Minibinder design against the phage T4 head completion nuclease

The target is the head completion nuclease of Enterobacteria phage T4. Its site spans a helical stretch with exposed nonpolar side chains and lysines, a strand edge, and a hydrophobic patch formed by strands and helices.

Target sequence: MAYSGKWVPKNISKYRGDPKKITYRSNWEKFFFEWLDKNPEIIAWGSETAVIPYFCNAEGKKRRYFMDIWMKDSSGQEFFIEIKPKKETQPPVKPAHLTTAAKKRFMNEIYTWSVNTDKWKAAQSLAEKRGIKFRILTEDGLRALGFKGA

Starting binder, 65 residues: QLTILEIKEAMEKQIKENPDLDDEINEILNKLKEMLLKFEKLIKSPIRVAGSSGSFRALFYGPDQ

Binder helices 1 and 2 lie along the helical stretch, the following loop pairs with the backbone of target I136, and helix 3 covers the patch around target M71 and F79. All structures and outcomes here are computed predictions, and no binding has been measured. Each trial mutates the parent, meaning the best design so far.

1. N30L and K33Y change two helix 2 residues that only graze target K94 and, for position 33, F106. The pair is predicted to be advantageous and is carried forward. L30 rests against target K94 and L98, while Y33 hydrogen bonds to the backbone of target P92 and packs with P92, F106 and I110. Better coverage of this largely nonpolar surface probably helps, though neither mutation is tested alone.

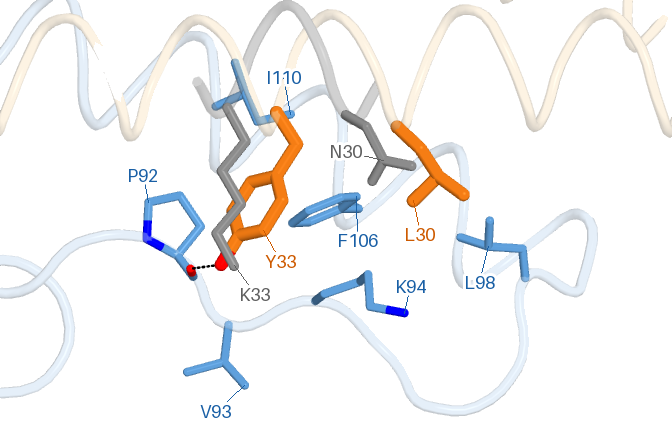
K33Y and N30L near target P92, K94, L98 and F106, with old side chains gray, new ones orange and target residues blue. In every panel, a dashed line is a polar contact in that particular model; the discussion ignores those that don't recur across predictions.

2. T3L, I43M and V49M come together. Binder T3 hydrogen bonds to the backbone of target A58, I43 brushes target K121, and V49 contacts target T89. The variant ranks worse. The methionines find additional contacts, but L3, now against target E59 and G60, cannot make the threonine's bond, and the backbone bond from binder I4 to target A58 also disappears. These polar losses may outweigh the extra packing.

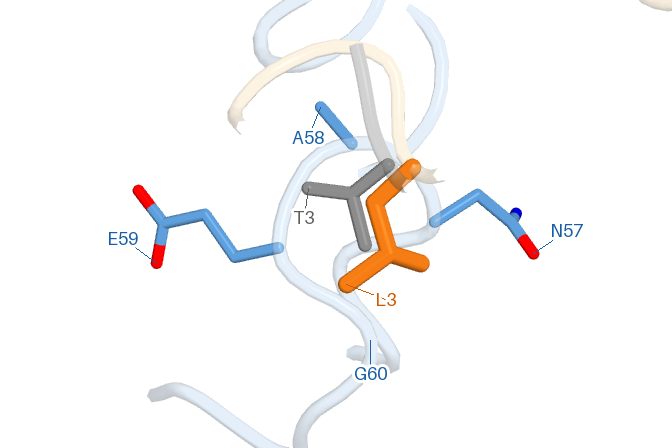
T3L beside target A58, E59 and G60.

3. I4M replaces a residue touching target A58 and Y111, and L29Y one touching target K103, F106 and M107. The modelled interaction gets weaker. M4 extends to target I110 and S114, Y29 trades target M107 for K94 and L98, and binder T3 loses its hydrogen bond. The longer side chains may shift how the helices sit.

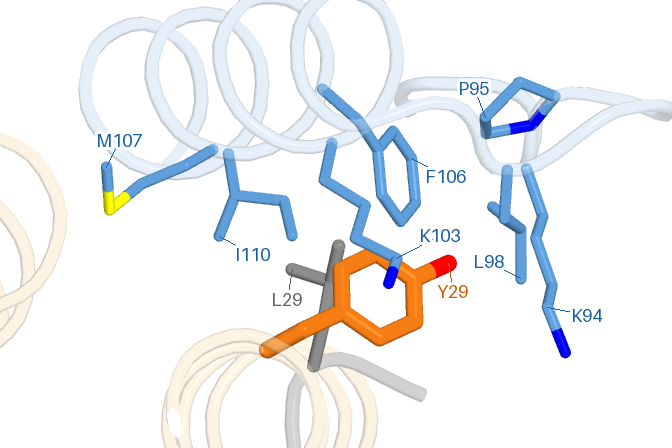
L29Y among target K94, L98, K103, F106 and M107.

4. I4K, R48L and F60Y alter three regions. Binder I4 sits on target A58 and Y111, R48 meets target Q124 and I136, and F60 fills the patch lined by target F32, W35, M71, F79 and I81. The result ranks far worse. The binder can no longer be placed reliably, so its new contacts are unknown. Burying a hydroxyl in the hydrophobic patch is one plausible cause.

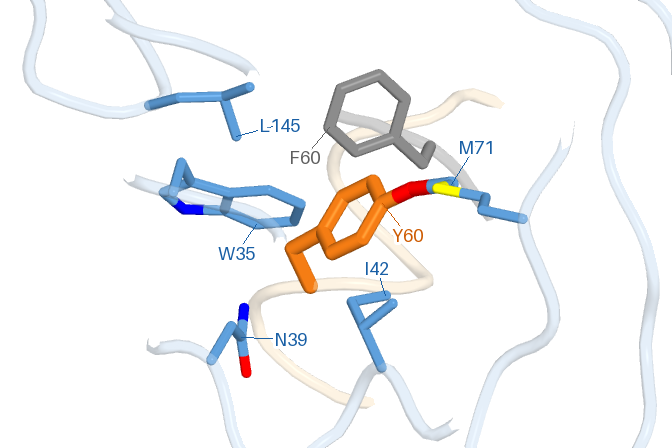
F60Y near target W35, I42 and M71, with the old binder laid onto the new pose.

5. E40T shortens a helix 2 residue that lies against target W113. This single mutation is predicted to boost binding and enters the parent. T40 keeps the packing and adds a hydrogen bond to the tryptophan, while binder L36 gains target S114. A small, neutral polar group seems to suit the indole better than a long, charged one.

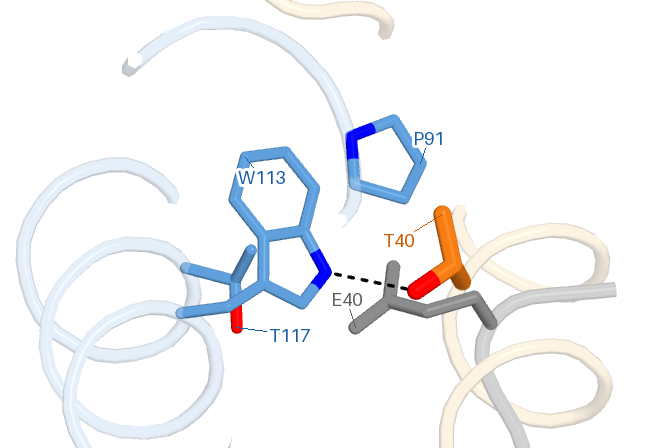
E40T with target P91, W113 and T117.

6. K8V and R48S remove two positive charges. Binder K8 contacts target M107 and Y111 and hydrogen bonds to N108, while R48 lies near the like-charged target R135. Together they are predicted to be damaging. S48 avoids that repulsion and bonds to target Q124, but V8 retains only target M107. Losing the lysine's reach may cost more than the serine recovers.

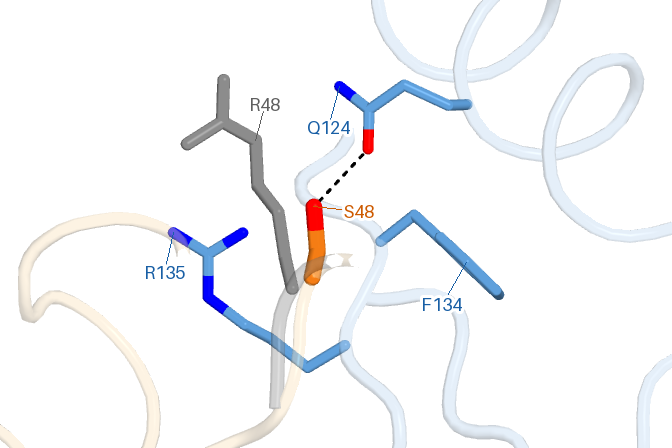
R48S beside target Q124, F134 and R135.

7. I4T puts a smaller, polar residue where isoleucine touches target A58 and Y111. The design ranks worse than its parent. T4 keeps both partners and makes a backbone bond to target A58, but elsewhere binder D22 loses its salt bridge to target K103. Threonine probably offers the aromatic ring too little nonpolar surface.

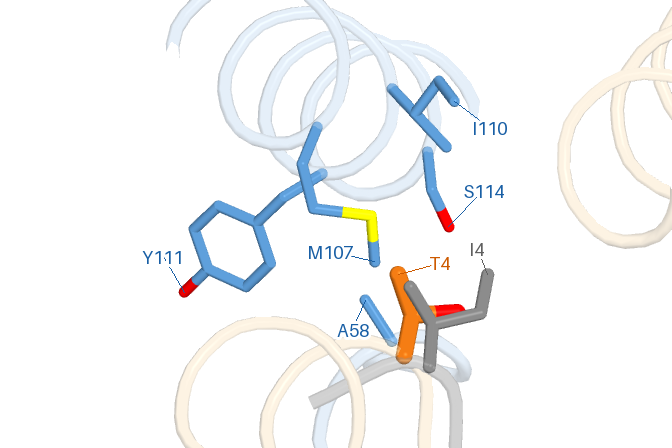
I4T near target A58, I110 and Y111.

8. N26M, S52K and Y61L are combined. Binder N26 hydrogen bonds to target K103, S52 skims target D140 and A144, and Y61 bonds to target D73 and S75. The set is predicted to diminish binding. M26 and L61 keep some packing but none of those bonds, and K52 reaches target D140 while approaching the positive K86. Lost hydrogen bonds and charge repulsion could both contribute.

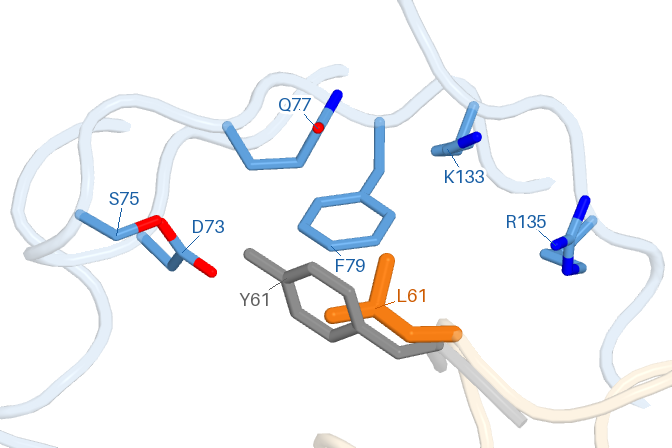
Y61L with target D73, S75, F79 and K133.

9. L30N, Y33H and P46S all fall in helix 2. Binder L30 touches target K94, Y33 contacts target P92, F106 and I110, and P46 has no lasting partner. The modelled interaction gets stronger, and all three are kept. The restored N30 hydrogen bonds to target K94, H33 preserves the bond to the backbone of target P92, and S46 meets target K121 and Q124. Polar side chains seem to suit these lysine-bearing edges, and leucine at 30 is evidently dispensable.

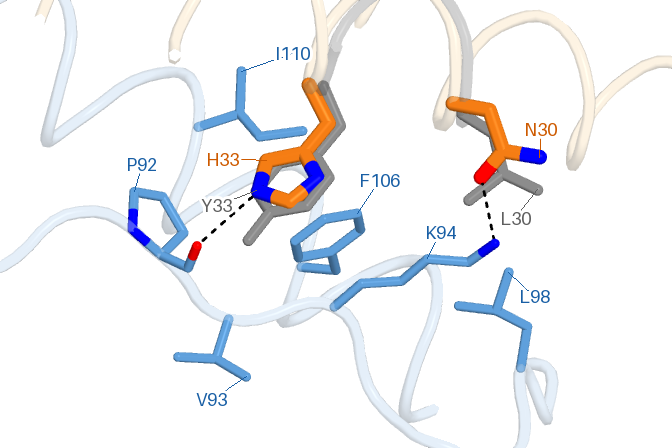
Y33H and L30N near target P92, K94 and F106.

10. I4F enlarges the residue on target A58 and Y111, and F60Y adds a hydroxyl to the ring among target F32, M71, F79 and I81. This is predicted to be severely damaging, and no dependable binding arrangement emerges. The shared F60Y links this result to trial 4 and suggests that the patch rejects a polar tip, although both trials also change binder position 4.

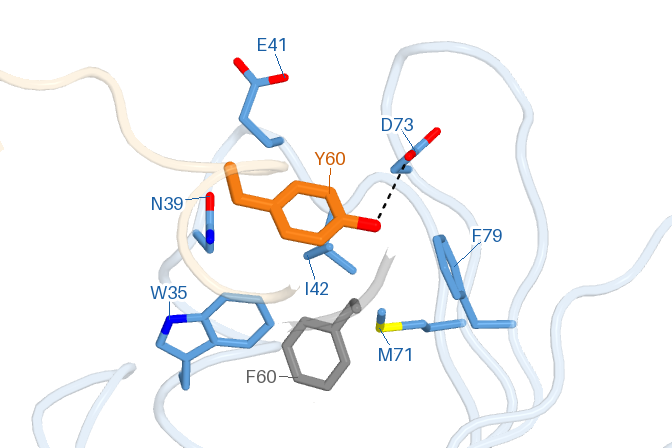
F60Y near target W35, M71 and F79, with the old binder superimposed on the new pose.

11. G51H, L59Y and Y61T affect the loop and helix 3. Binder G51 grazes target G141, L59 covers target G141, A144 and L145, and Y61 bonds to target D73 and S75. The variant ranks worse. H51 finds no stable partner, Y59 bonds to the backbone of target G141, and T61 loses both tyrosine side-chain bonds. As in trial 8, that loss may matter, even with new salt bridges from binder R57 to target E41 and D73.

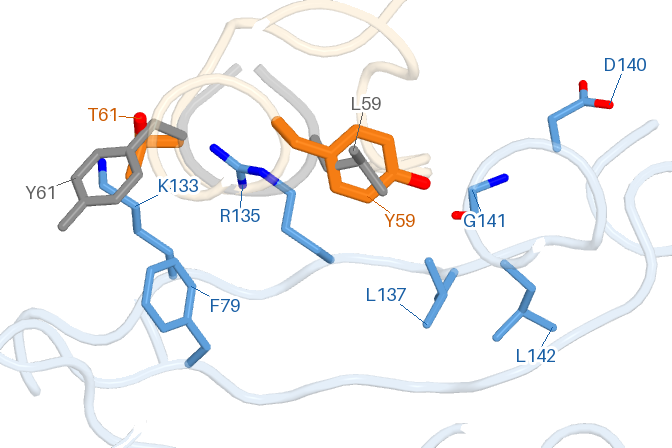
Y61T and L59Y with target F79, K133, L137 and G141.

12. K13A trims a helix 1 residue with no consistent target contact. It is predicted to be tolerated, ranking about level with the parent, which stays in place. A13 makes no steady contact either, as expected for a position outside the interface.

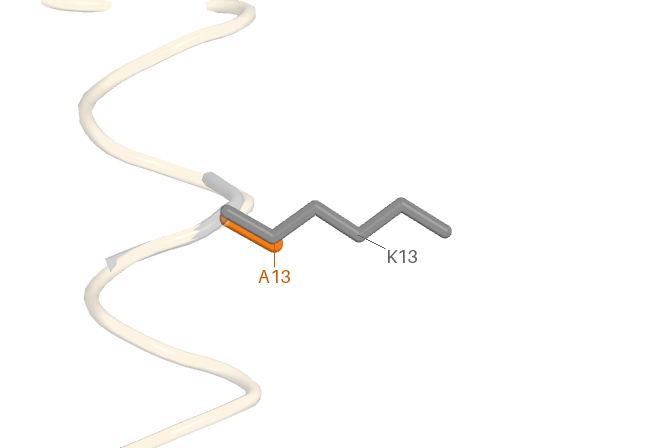
K13A, with no target residue close enough to draw.

13. N26D changes a residue resting on target L98, and A50V one that touches target L137 and pairs with the I136 backbone. The design ranks better and becomes the parent. D26 adds a salt bridge to target K103, while V50 keeps the backbone pairing and adds packing against target R135. Charge complementarity, fuller packing or both may explain the gain.

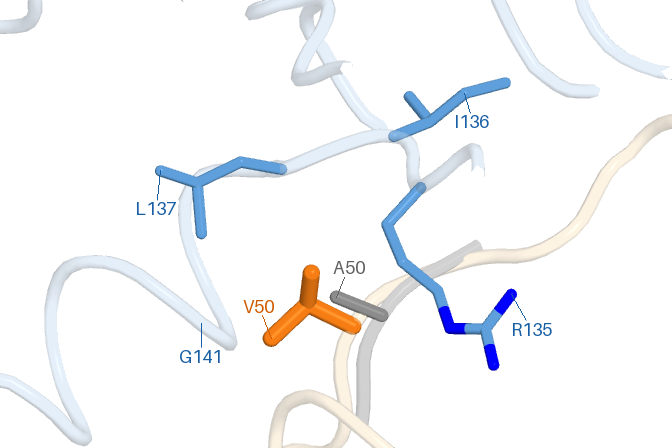
A50V along target R135, I136 and L137.

14. T40F, S46P and F56Y are made together. Binder T40 bonds to target W113, S46 touches target Q124, and F56 lies on target W35, I42, M71, D73 and F79. The modelled interaction gets much weaker. F40 loses the hydrogen bond, P46 scarcely reaches target Q124, and Y56 bonds to target D73 but leaves M71 and F79. Each gives up something plausibly useful, so the cause cannot be assigned to one.

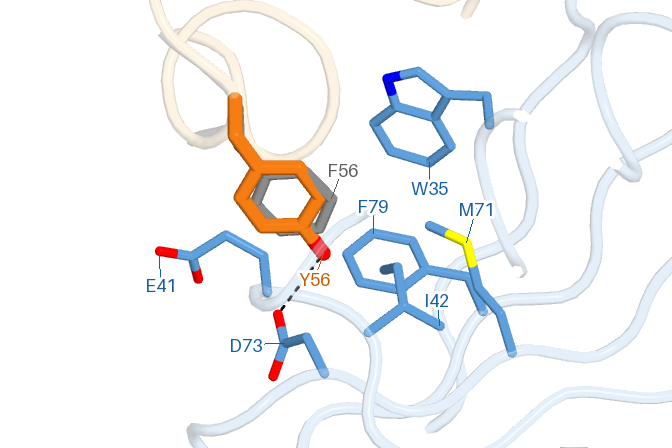
F56Y among target W35, E41, I42, M71, D73 and F79.

15. M11I introduces a branched side chain where methionine contacts target M107. Predicted binding is essentially unchanged, and the parent is retained. I11 makes only glancing contact with that residue, which suggests that this packing contributes little.

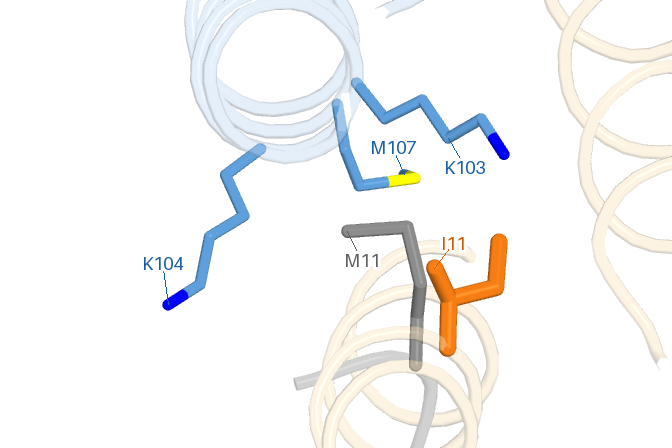
M11I near target K103, K104 and M107.

16. H33G, R48V and V49E span helix 2 and the loop. Binder H33 engages target P92, K94 and F106, R48 lies along target Q124 and R135, and V49 lightly touches target T89, I136 and T138. The combination is predicted to diminish binding sharply. G33 loses the bond to target P92 and most packing, V48 keeps its backbone pairing, and E49 has no steady partner. Glycine may both empty a contact site and loosen the helix, though the loop mutations could also contribute.

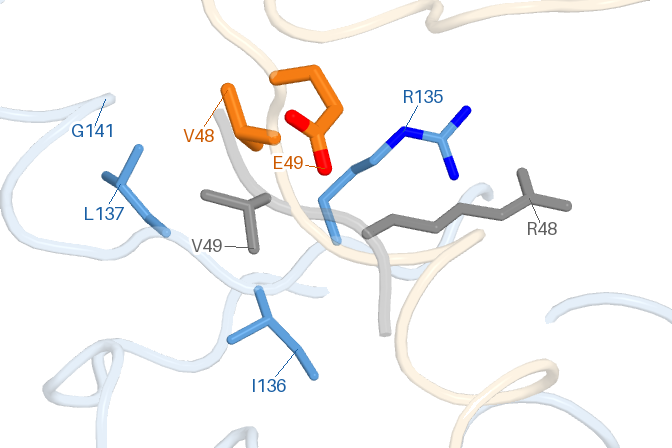
R48V and V49E near target R135, I136 and L137, with the old binder laid onto the new pose.

17. F39N and S46P replace residues touching target T117 and Q124, respectively. The variant ranks worse. N39 loses its contact, P46 only brushes target W120 and Q124, and binder I43 comes away from target T117 and K121. The end of helix 2 appears to sit less closely, with either mutation a possible cause.

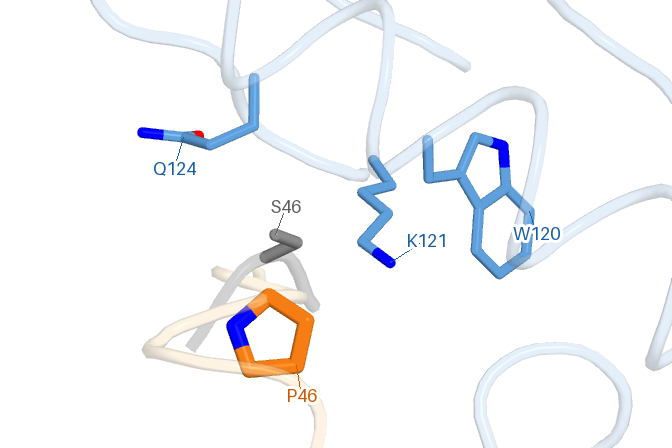
S46P beside target W120, K121 and Q124.

The best design is the one from trial 13, which ranks far better than the start and has a confidently predicted interface. It carries N26D, K33H, E40T, P46S and A50V, with position 30 back at asparagine.

Final sequence: QLTILEIKEAMEKQIKENPDLDDEIDEILNKLHEMLLKFTKLIKSSIRVVGSSGSFRALFYGPDQ

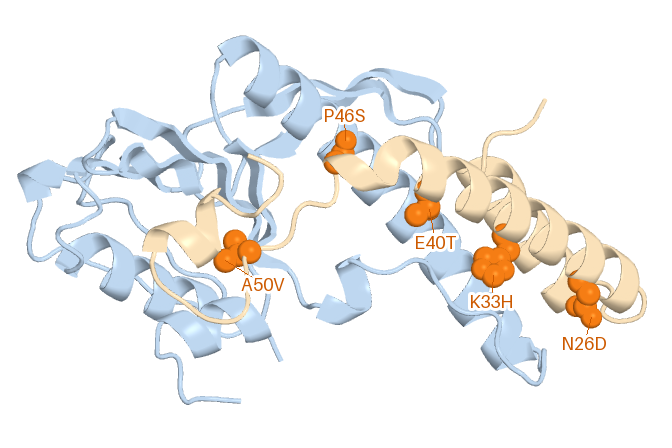
The final complex, with the target pale blue, the binder pale orange and side chains that differ from the start as orange spheres.

Against this target, the predictions favor nonpolar contacts bordered by well-placed polar groups. In binder helix 3, that means phenylalanines at 56 and 60 on the hydrophobic patch and tyrosine at 61 reaching target D73 and S75. In the loop, positions 48 and 50 pair with the backbone of target I136, with a small hydrophobic residue at 50. Near the N-terminus, the favored designs keep binder T3 and K8 for hydrogen bonding and I4 for packing.

Along helix 2, they keep leucines at 29, 32 and 36 on the target's nonpolar helical face. Around these sit an acid at 26 for target K103, hydrogen bonding residues at 30 and 33 for target K94 and P92, serine at 46, and threonine at 40 for target W113, the only gain isolated by a single mutation. The predictions disfavor a small polar residue at 4 and, on the evidence of combined mutations, hydroxyls on rings 56 and 60, glycine at 33, proline at 46, and trading hydrogen bonds for hydrophobic bulk.